Substitutions in a minibinder against Trichophyton peptide-methionine (R)-S-oxide reductase

The starting design is a 63-residue helical minibinder that sits against peptide-methionine (R)-S-oxide reductase from Trichophyton, mainly through helix 1, with helices 2 and 4 in support.

Target sequence: MANYPEKRTDAEWRAVLSPEQFRILRQKGTERAFTGEYDKHMPESGVYQCAGCSAPLYKASHKFKSGCGWPAYFDCIPGAVKRLEDRSFGISRTEIVCSNCGGHLGHVFKGEGYGTPTDERHCVNSISLKFNEDEGAAKTSKENIQVKNPSCSHVIS

Starting binder sequence: NIALIVAQEILMGGDYKELQEEYSIDQMIDLAEQALPMIKSKEKREQVKAAIKNLKKLKKEQQ

Here is the predicted structure of the unmutated complex.
Amino acid sequence: MANYPEKRTDAEWRAVLSPEQFRILRQKGTERAFTGEYDKHMPESGVYQCAGCSAPLYKASHKFKSGCGWPAYFDCIPGAVKRLEDRSFGISRTEIVCSNCGGHLGHVFKGEGYGTPTDERHCVNSISLKFNEDEGAAKTSKENIQVKNPSCSHVIS
Amino acid sequence: NIALIVAQEILMGGDYKELQEEYSIDQMIDLAEQALPMIKSKEKREQVKAAIKNLKKLKKEQQ
């Protein structure tokens, strides 16, 4: 069972999340394709944070245009995203969640040939994210030390 | 193309509840099958095939 630094009950999450945020972040829902605020959002700088706990997840420089109907990222801030096996519907997929609160982000897909640095696509619900123009939000509250988890792409816990 | 959109939503995969508000299980199966020849990635095609198999199983269990 995953144990996240930010722990709240469902009632506590419902008190601070909109119904749709709760459905996606806590109940693993998916927003409809092409409807999310950040789908076509391509800022030059800034940080996408978890909408639930404000943990930094992705930099603007990680985002690319996939055409698939959801925000797409080829990498994440080190340690920010946890990968979980998802075998629902008989499909072998990899769920991605916020490492801080366990909020559902979406899934990562591999080998799609987009020509990005990692050949991975973190396919993320816009409603799971909150954009912050301040690039300082990308740093962990603890340190600038990047000795562990240099990339989220190869870590599965 | 609606078939590709539905196939991508199935692969992105929330629970089927949201998709079932707009598509029946029959429609999801039909659209995903229409999408298969349009999908170039072998891995994506296999994931969609697996999803179709699961939807057909769920349809049968609901009868």
């Amino acid at each position: 069972m995953a144990n996240y630094p930010e722990k709240r009950t469902d009632a506590e999450w419902r008190a601070v999340l909109s119904p749709e945020q709760f459905r996606i972040l806590r109940q693993k829902g998916t927003e409809r394709a092409f409807t999310g605020e950040y789908d076509k959002h391509m800022p030059e700088s800034g940080v996408y944070q978890c909408a639930g706990c404000s943990a930094p997840l992705y930099k603007a420089s990680h985002k690319f245009k996939s055409g698939c109907g959801w925000p797409a990222y080829f990498d994440c801030i080190p340690g920010a995203v946890k990968r979980l096996e998802d075998r629902s519907f008989g499909i072998s997929r990899t769920e991605i969640v916020c490492s801080n609160c366990g909020g559902h982000l979406g899934h990562v897909f591999k080998g799609e040939g987009y020509g990005t640095p990692t050949d991975e696509r973190h396919c993320v619900n816009s409603i799971s994210l909150k954009f912050n123009e301040d690039e300082g939000a990308a740093k962990t509250s603890k340190e600038n030390i990047q000795v562990k988890n240099p990339s989220c792409s190869h870590v599965i816990s | 193309n609606i078939a590709l959109i539905v196939a991508q939503e199935i692969l992105m995969g929330g629970d089927y509840k949201e998709l079932q508000e707009e598509y029946s299980i029959d429609q999801m199966i039909d659209l995903a099958e229409q999408a298969l020849p349009m999908i170039k990635s072998k891995e994506k095609r296999e994931q969609v095939k697996a999803a179709i198999k699961n939807l057909k199983k769920l349809k049968k269990e609901q009868q």

On helix 1, binder Gln8, Glu9 and Met12 surround target Trp70, while binder Ile5 and Leu11 meet target Phe34 and Phe109, respectively. Binder Glu9 and Glu22 form salt bridges with target Arg32, and helix 4 lies along target Phe89 and Ile91.

All structures and effects on binding are computed, not measured. Each mutant is made from, and compared with, the best design so far, called the parent. Residues belong to the binder unless labelled as the target's.

Q8E replaces a helix 1 glutamine that rests against target Cys68 and Trp70. Compared with the parent, it produces much tighter predicted binding and is carried forward. Glu8 keeps both contacts and adds a salt bridge to target Arg121, which probably outweighs repulsion from nearby target Glu112.

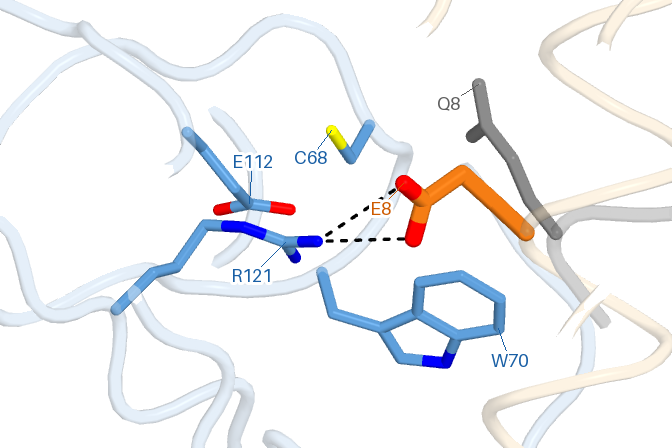
Q8E, with the old side chain in gray, the new one in orange, and target Cys68, Trp70, Glu112 and Arg121 in blue. These views use one predicted model apiece and draw its polar contacts as dashes; the discussion ignores those that don't recur across predictions.

S41D changes a loop serine that hydrogen-bonds to the backbone of target Lys110 and contacts target Gly111 and Glu112. The mutant shows much poorer predicted binding. Asp41 loses the hydrogen bond and only grazes the target, perhaps because its negative charge is unwelcome beside target Glu112.

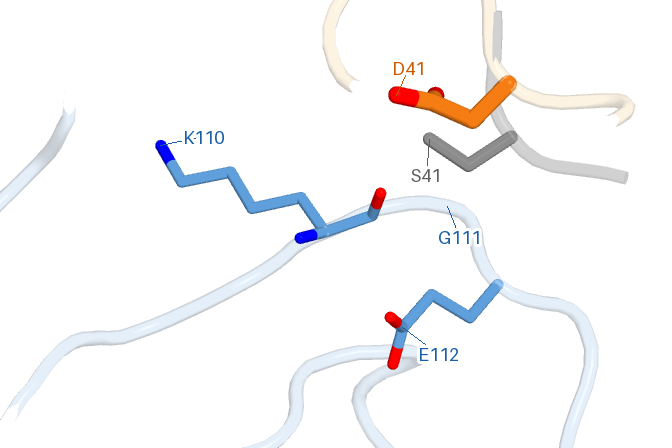
S41D beside target Lys110, Gly111 and Glu112.

M12P, G13W and E18Y are made together. Met12 nestles among target Thr30, Trp70, Cys123 and Val124, with backbone hydrogen bonds to target Thr30 and Arg93, whereas Gly13 and Glu18 make only marginal contact. Modelled binding is far weaker than the parent's, and no reliable pose emerges. Proline could disturb the end of helix 1, but its effect cannot be separated from the others.

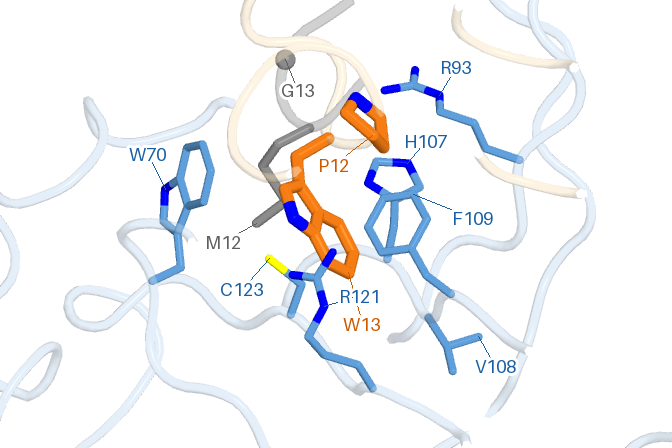
M12P and G13W laid onto the parent's pose, with target residues including Trp70, Arg93 and Cys123.

M12L alters the same methionine alone, where it lies between target Trp70 and Cys123. The prediction ranks this mutant far below the parent. Leu12 retains target Thr30 and Trp70 but trades target Cys123 and Val124 for His107 and Phe109. The pose shifts, and Glu8 leaves target Cys68. A shorter, branched side chain apparently cannot follow methionine's path.

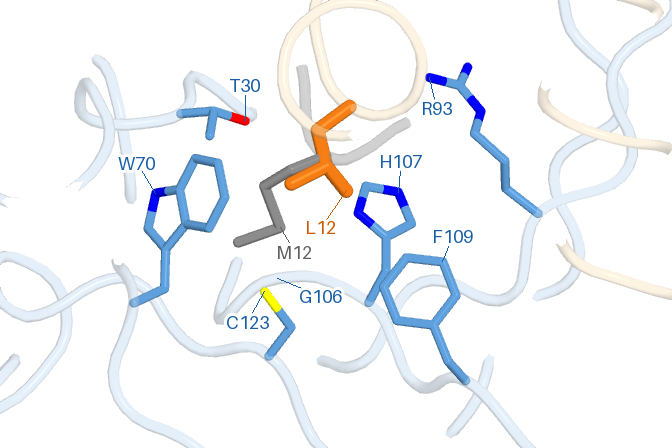
M12L among target residues including Thr30, Trp70, His107, Phe109 and Cys123.

E8V exchanges the glutamate that contacts target Cys68 and Trp70 and pairs with target Arg121. Modelling indicates greatly impaired binding, with no dependable placement of the binder. Valine cannot form the salt bridge and is probably too short to preserve the packing.

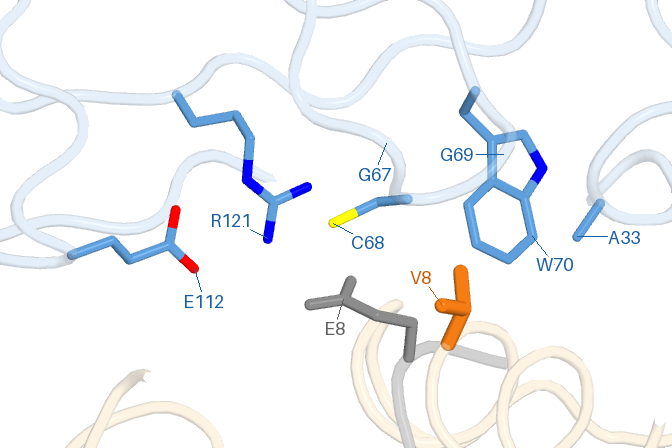
E8V with target residues including Cys68, Trp70, Glu112 and Arg121.

E8V is next combined with D15M and K40H. Alongside the Glu8 contacts, this involves Asp15, which lies against target Phe89, and Lys40, which skims target Gly111 and Glu112. The complex is predicted to be much less tight than the parent's, and its geometry is uncertain. E8V alone could account for this, so little is learned about the two loop substitutions.

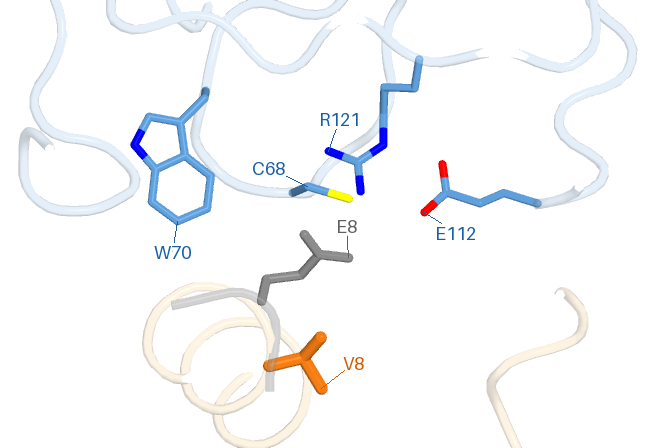
E8V laid onto the parent's pose, near target Cys68, Trp70, Glu112 and Arg121.

D15L, E22F and A50L place larger nonpolar side chains at three sites. Asp15 meets target Phe89, Glu22 pairs with target Arg32, and Ala50 scarcely reaches target Gly90. Together they produce much looser predicted binding and no trustworthy pose. Removing the Glu22 salt bridge is one plausible cause, though it is not tested separately.

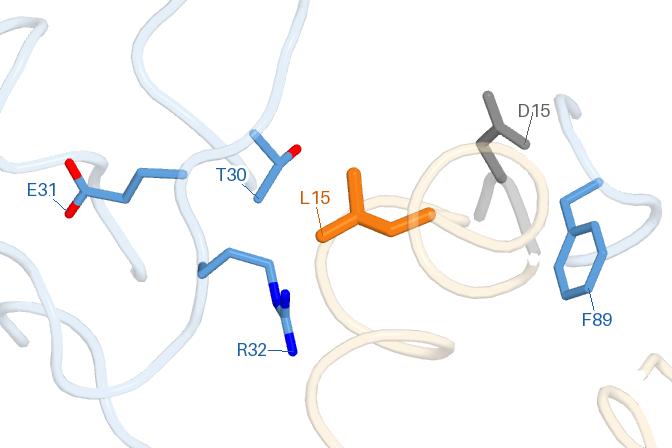
D15L with target Thr30, Glu31, Arg32 and Phe89.

E8Q, E18Q and K44I neutralize three charges. Glu8 pairs with target Arg121, Glu18 sits at the fringe of target Arg23, Thr30 and Arg32, and Lys44 on helix 4 pairs with target Glu112 while lying near the like charge of target Arg121. The mutant shows better predicted binding and becomes the parent. Gln8 keeps its packing without the salt bridge, Gln18 contacts target Arg32 and hydrogen-bonds to the backbone of target Thr30, and Ile44 covers target Phe109 and Glu112. New contacts and reduced repulsion may repay the lost salt bridges, but no single substitution can be credited.

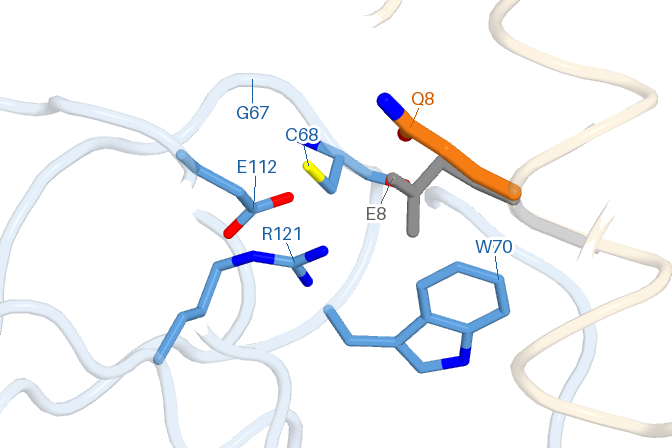
E8Q with target Gly67, Cys68, Trp70, Glu112 and Arg121.

D15V replaces the loop aspartate that touches target Phe89. Computed binding strength is far lower than the parent's. Val15 only brushes target Arg93, the binder shifts, Met12 and Gln18 lose their hydrogen bonds to target Thr30, and Gln18 leaves target Arg32. Aspartate may support a loop shape that positions its neighbors.

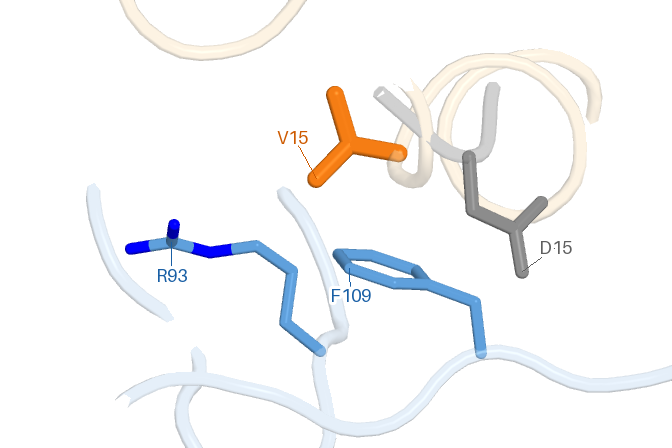
D15V with target Arg93 and Phe109, the parent laid onto the mutant's pose.

S41T adds a methyl group to the serine bonded to the backbone of target Lys110. The prediction places it below the parent. Thr41 bonds to the backbone of target Gly111 instead, Ile44 loses target Phe109, and Met12 loses its hydrogen bond to target Thr30. Together with S41D, this suggests a site closely fitted to serine.

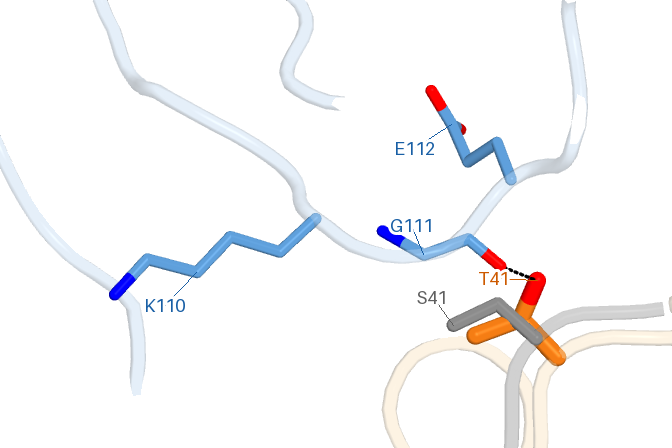
S41T beside target Lys110, Gly111 and Glu112.

I5K, E9D and K40I come as a set. Ile5 rests on target Phe34, and Lys40 is peripheral. Glu9 pairs with target Arg32, hydrogen-bonds to the backbone of target Ala33 and contacts target Trp70. Modelling gives severely impaired binding. None of the new residues holds a steady contact, and the Glu22 salt bridge also disappears. Charging a nonpolar contact and shortening Glu9 may both unseat helix 1.

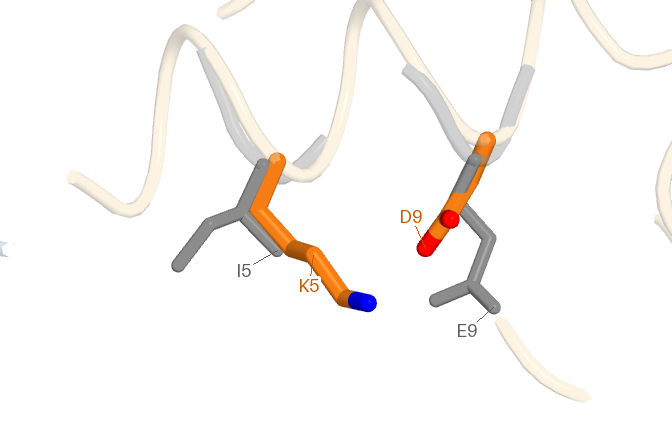
E9D and I5K, the parent laid onto the mutant's pose, with no target residue close enough to draw.

I44S puts a small polar residue where isoleucine meets target Phe109 and Glu112. The complex is predicted to be about as tight as the parent's, and Ile44 is retained. Ser44 hardly reaches either residue, and Leu11, Met12 and Ser41 also give up contacts. These losses do not explain the level result, but they suggest that nonpolar packing at position 44 is dispensable.

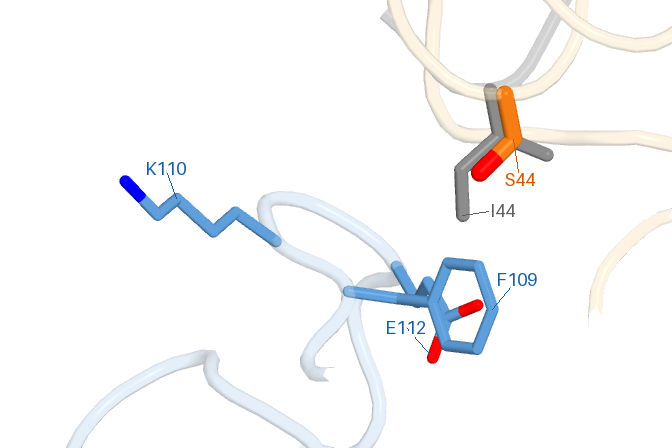
I44S with target Phe109, Lys110 and Glu112.

M12F introduces a ring where methionine contacts target Thr30, Trp70, Cys123 and Val124. It produces much looser predicted binding than the parent. Phe12 keeps those neighbors and adds target Gly106, His107, Phe109 and Asn125, but Leu11 loses target Ile91 and Gln18 loses its hydrogen bond to target Thr30. As with leucine, the site seems to prefer a slender, flexible chain, and touching more residues does not ensure a better fit.

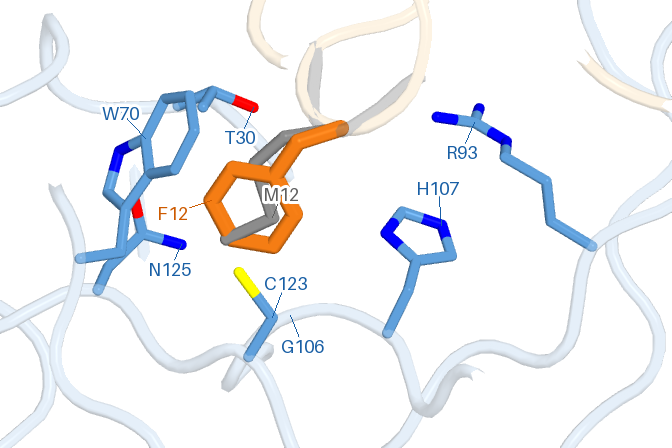
M12F among target residues including Thr30, Trp70, His107, Cys123 and Asn125.

M12T, Y16W and S41N alter the methionine beside target Trp70, a tyrosine just within reach of target Phe89, and the serine bonded to target Lys110. The mutant shows far poorer predicted binding and cannot be placed reliably. Positions 12 and 41 are each sensitive alone, so either could be responsible.

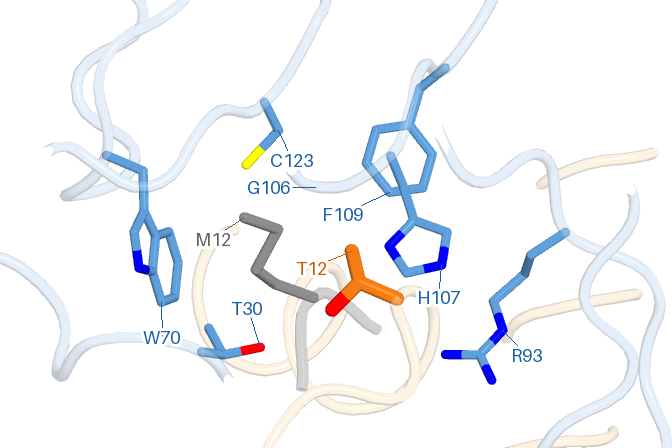
M12T among target residues including Thr30, Trp70, Arg93 and Cys123.

Q47F replaces a helix 4 glutamine that contacts target Ile91 and hydrogen-bonds to the backbone of target Ser92. Predicted binding strength falls far below the parent's. Phe47 lies against target Ser92, Arg93 and Phe109 without that bond. Leu11 also loses target Ile91, and Met12 and Gln18 lose their bonds to target Thr30, suggesting that the ring disturbs the wider fit.

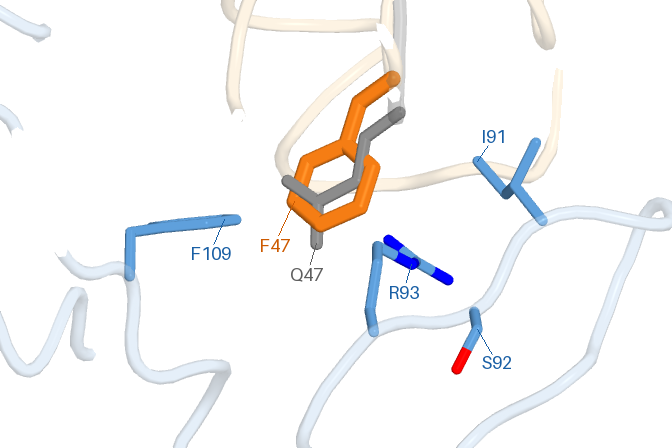
Q47F with target Ile91, Ser92, Arg93 and Phe109.

Q8M, G13S and I44K change the glutamine against target Cys68 and Trp70, a loop glycine with little contact, and the isoleucine against target Phe109 and Glu112. The computed result is far worse than the parent's. Met8 trades target Trp70 for Phe109, Ser13 touches target Thr30, and Lys44 again pairs with target Glu112 near target Arg121. Losing the tryptophan contact and restoring repulsion may contribute, although neither is isolated.

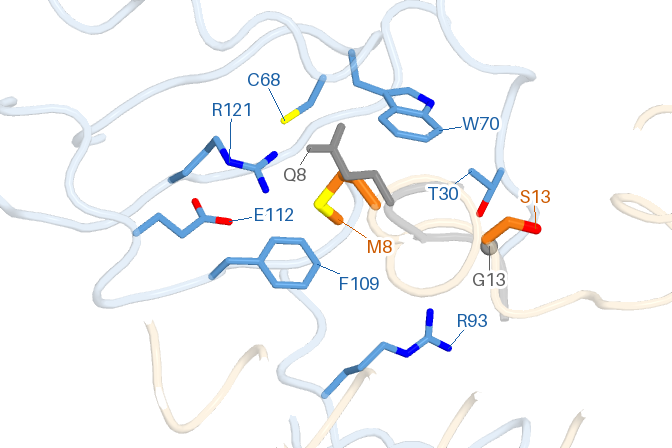
Q8M and G13S with target residues including Thr30, Cys68, Trp70 and Phe109.

G14L adds a side chain to a loop position that only skirts target Phe89 and Arg93. Modelling indicates improved binding, and this mutant becomes the parent. Leu14 settles against target Thr30 and Arg32, while Ala50 gains target Ile91 and Asn54 gains target Phe89. This packing probably outweighs what is lost, namely Glu9's packing against target Arg32 and Met12's contacts with target Arg93 and Val124.

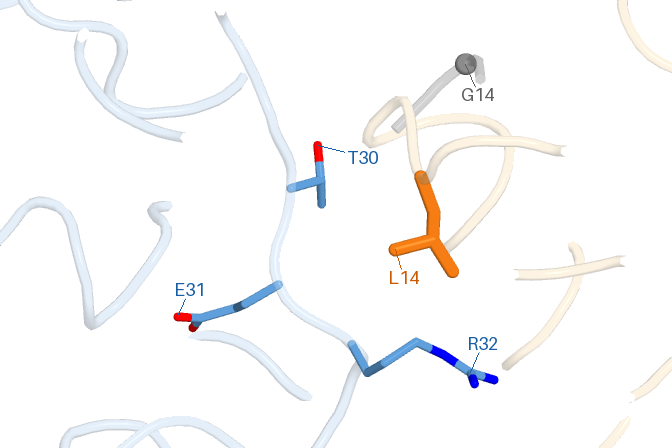
G14L with target Thr30, Glu31 and Arg32, the previous parent laid onto the mutant's pose.

Q18I replaces a helix 2 glutamine that now simply leans on target Arg32. The complex is predicted to be about as tight as the parent's, so Gln18 stays. Ile18 makes the same contact, suggesting that the amide is unnecessary in this setting.

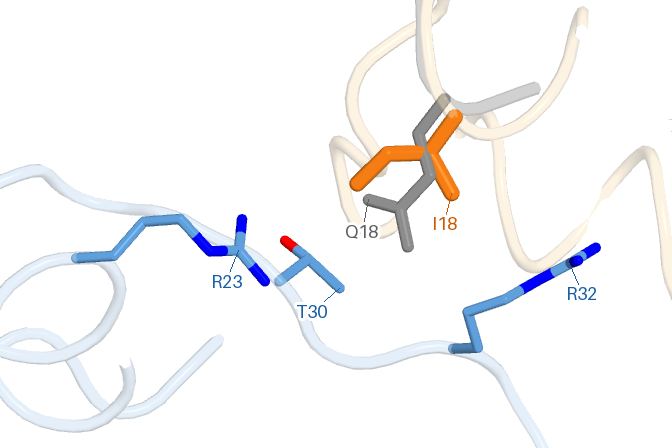
Q18I with target Arg23, Thr30 and Arg32.

Q8E is applied to the current parent, in which Gln8 contacts target Trp70. It produces roughly equivalent predicted binding and is not carried forward. Glu8 again touches target Cys68 and Trp70 and pairs with target Arg121 near target Glu112. Its earlier benefit may have depended on offsetting the positive charge of Lys44, although the two backgrounds also differ at positions 14 and 18.

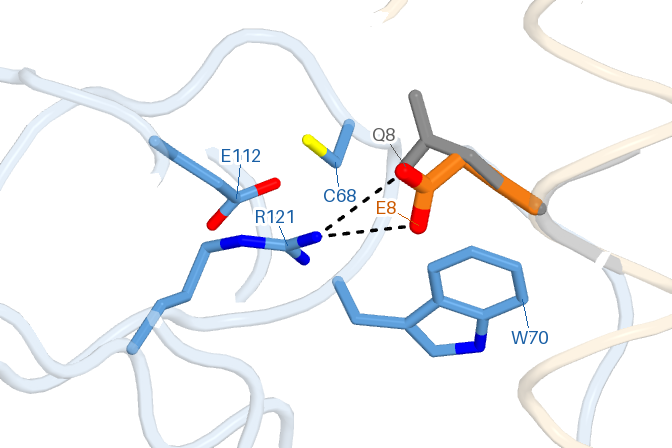
Q8E with target Cys68, Trp70, Glu112 and Arg121.

The best design overall carries G14L, E18Q and K44I, with position 8 back at its original glutamine. It is predicted to bind far better than the starting design, and its interface is modelled with confidence.

Final binder sequence: NIALIVAQEILMGLDYKQLQEEYSIDQMIDLAEQALPMIKSKEIREQVKAAIKNLKKLKKEQQ

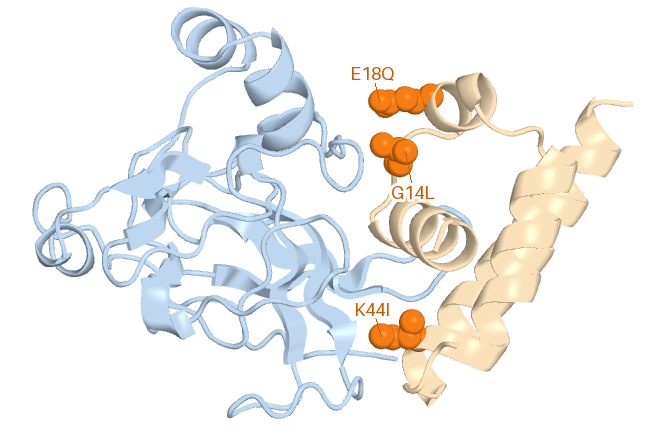
The final complex, with the target in pale blue, the binder in pale orange and side chains that differ from the start as orange spheres.

The predictions favor a binder that gathers helix 1 around target Trp70, with methionine at position 12 and glutamine or glutamate at position 8. Glutamate is preferred in the starting background, which has Lys44. Ser41 and Gln47 suit the target's exposed backbone as hydrogen-bonding partners, and the loop after helix 1 does best with leucine at 14 and aspartate at 15. The best design also keeps nonpolar Ile5 and Leu11 against target phenylalanines, Glu9 and Glu22 paired with target Arg32, and Ala50, Ala51 and Asn54 along target Ile91 and Phe89, although none of these is varied alone.

Positions 18 and 44 are more permissive, accepting glutamine or isoleucine at 18 and isoleucine or serine at 44. The predictions disfavor branched or aromatic replacements for Met12, valine at 8 or 15, aspartate or threonine at 41, and phenylalanine at 47. Added nonpolar bulk appears most useful where it reaches free target surface without displacing a well-fitted side chain.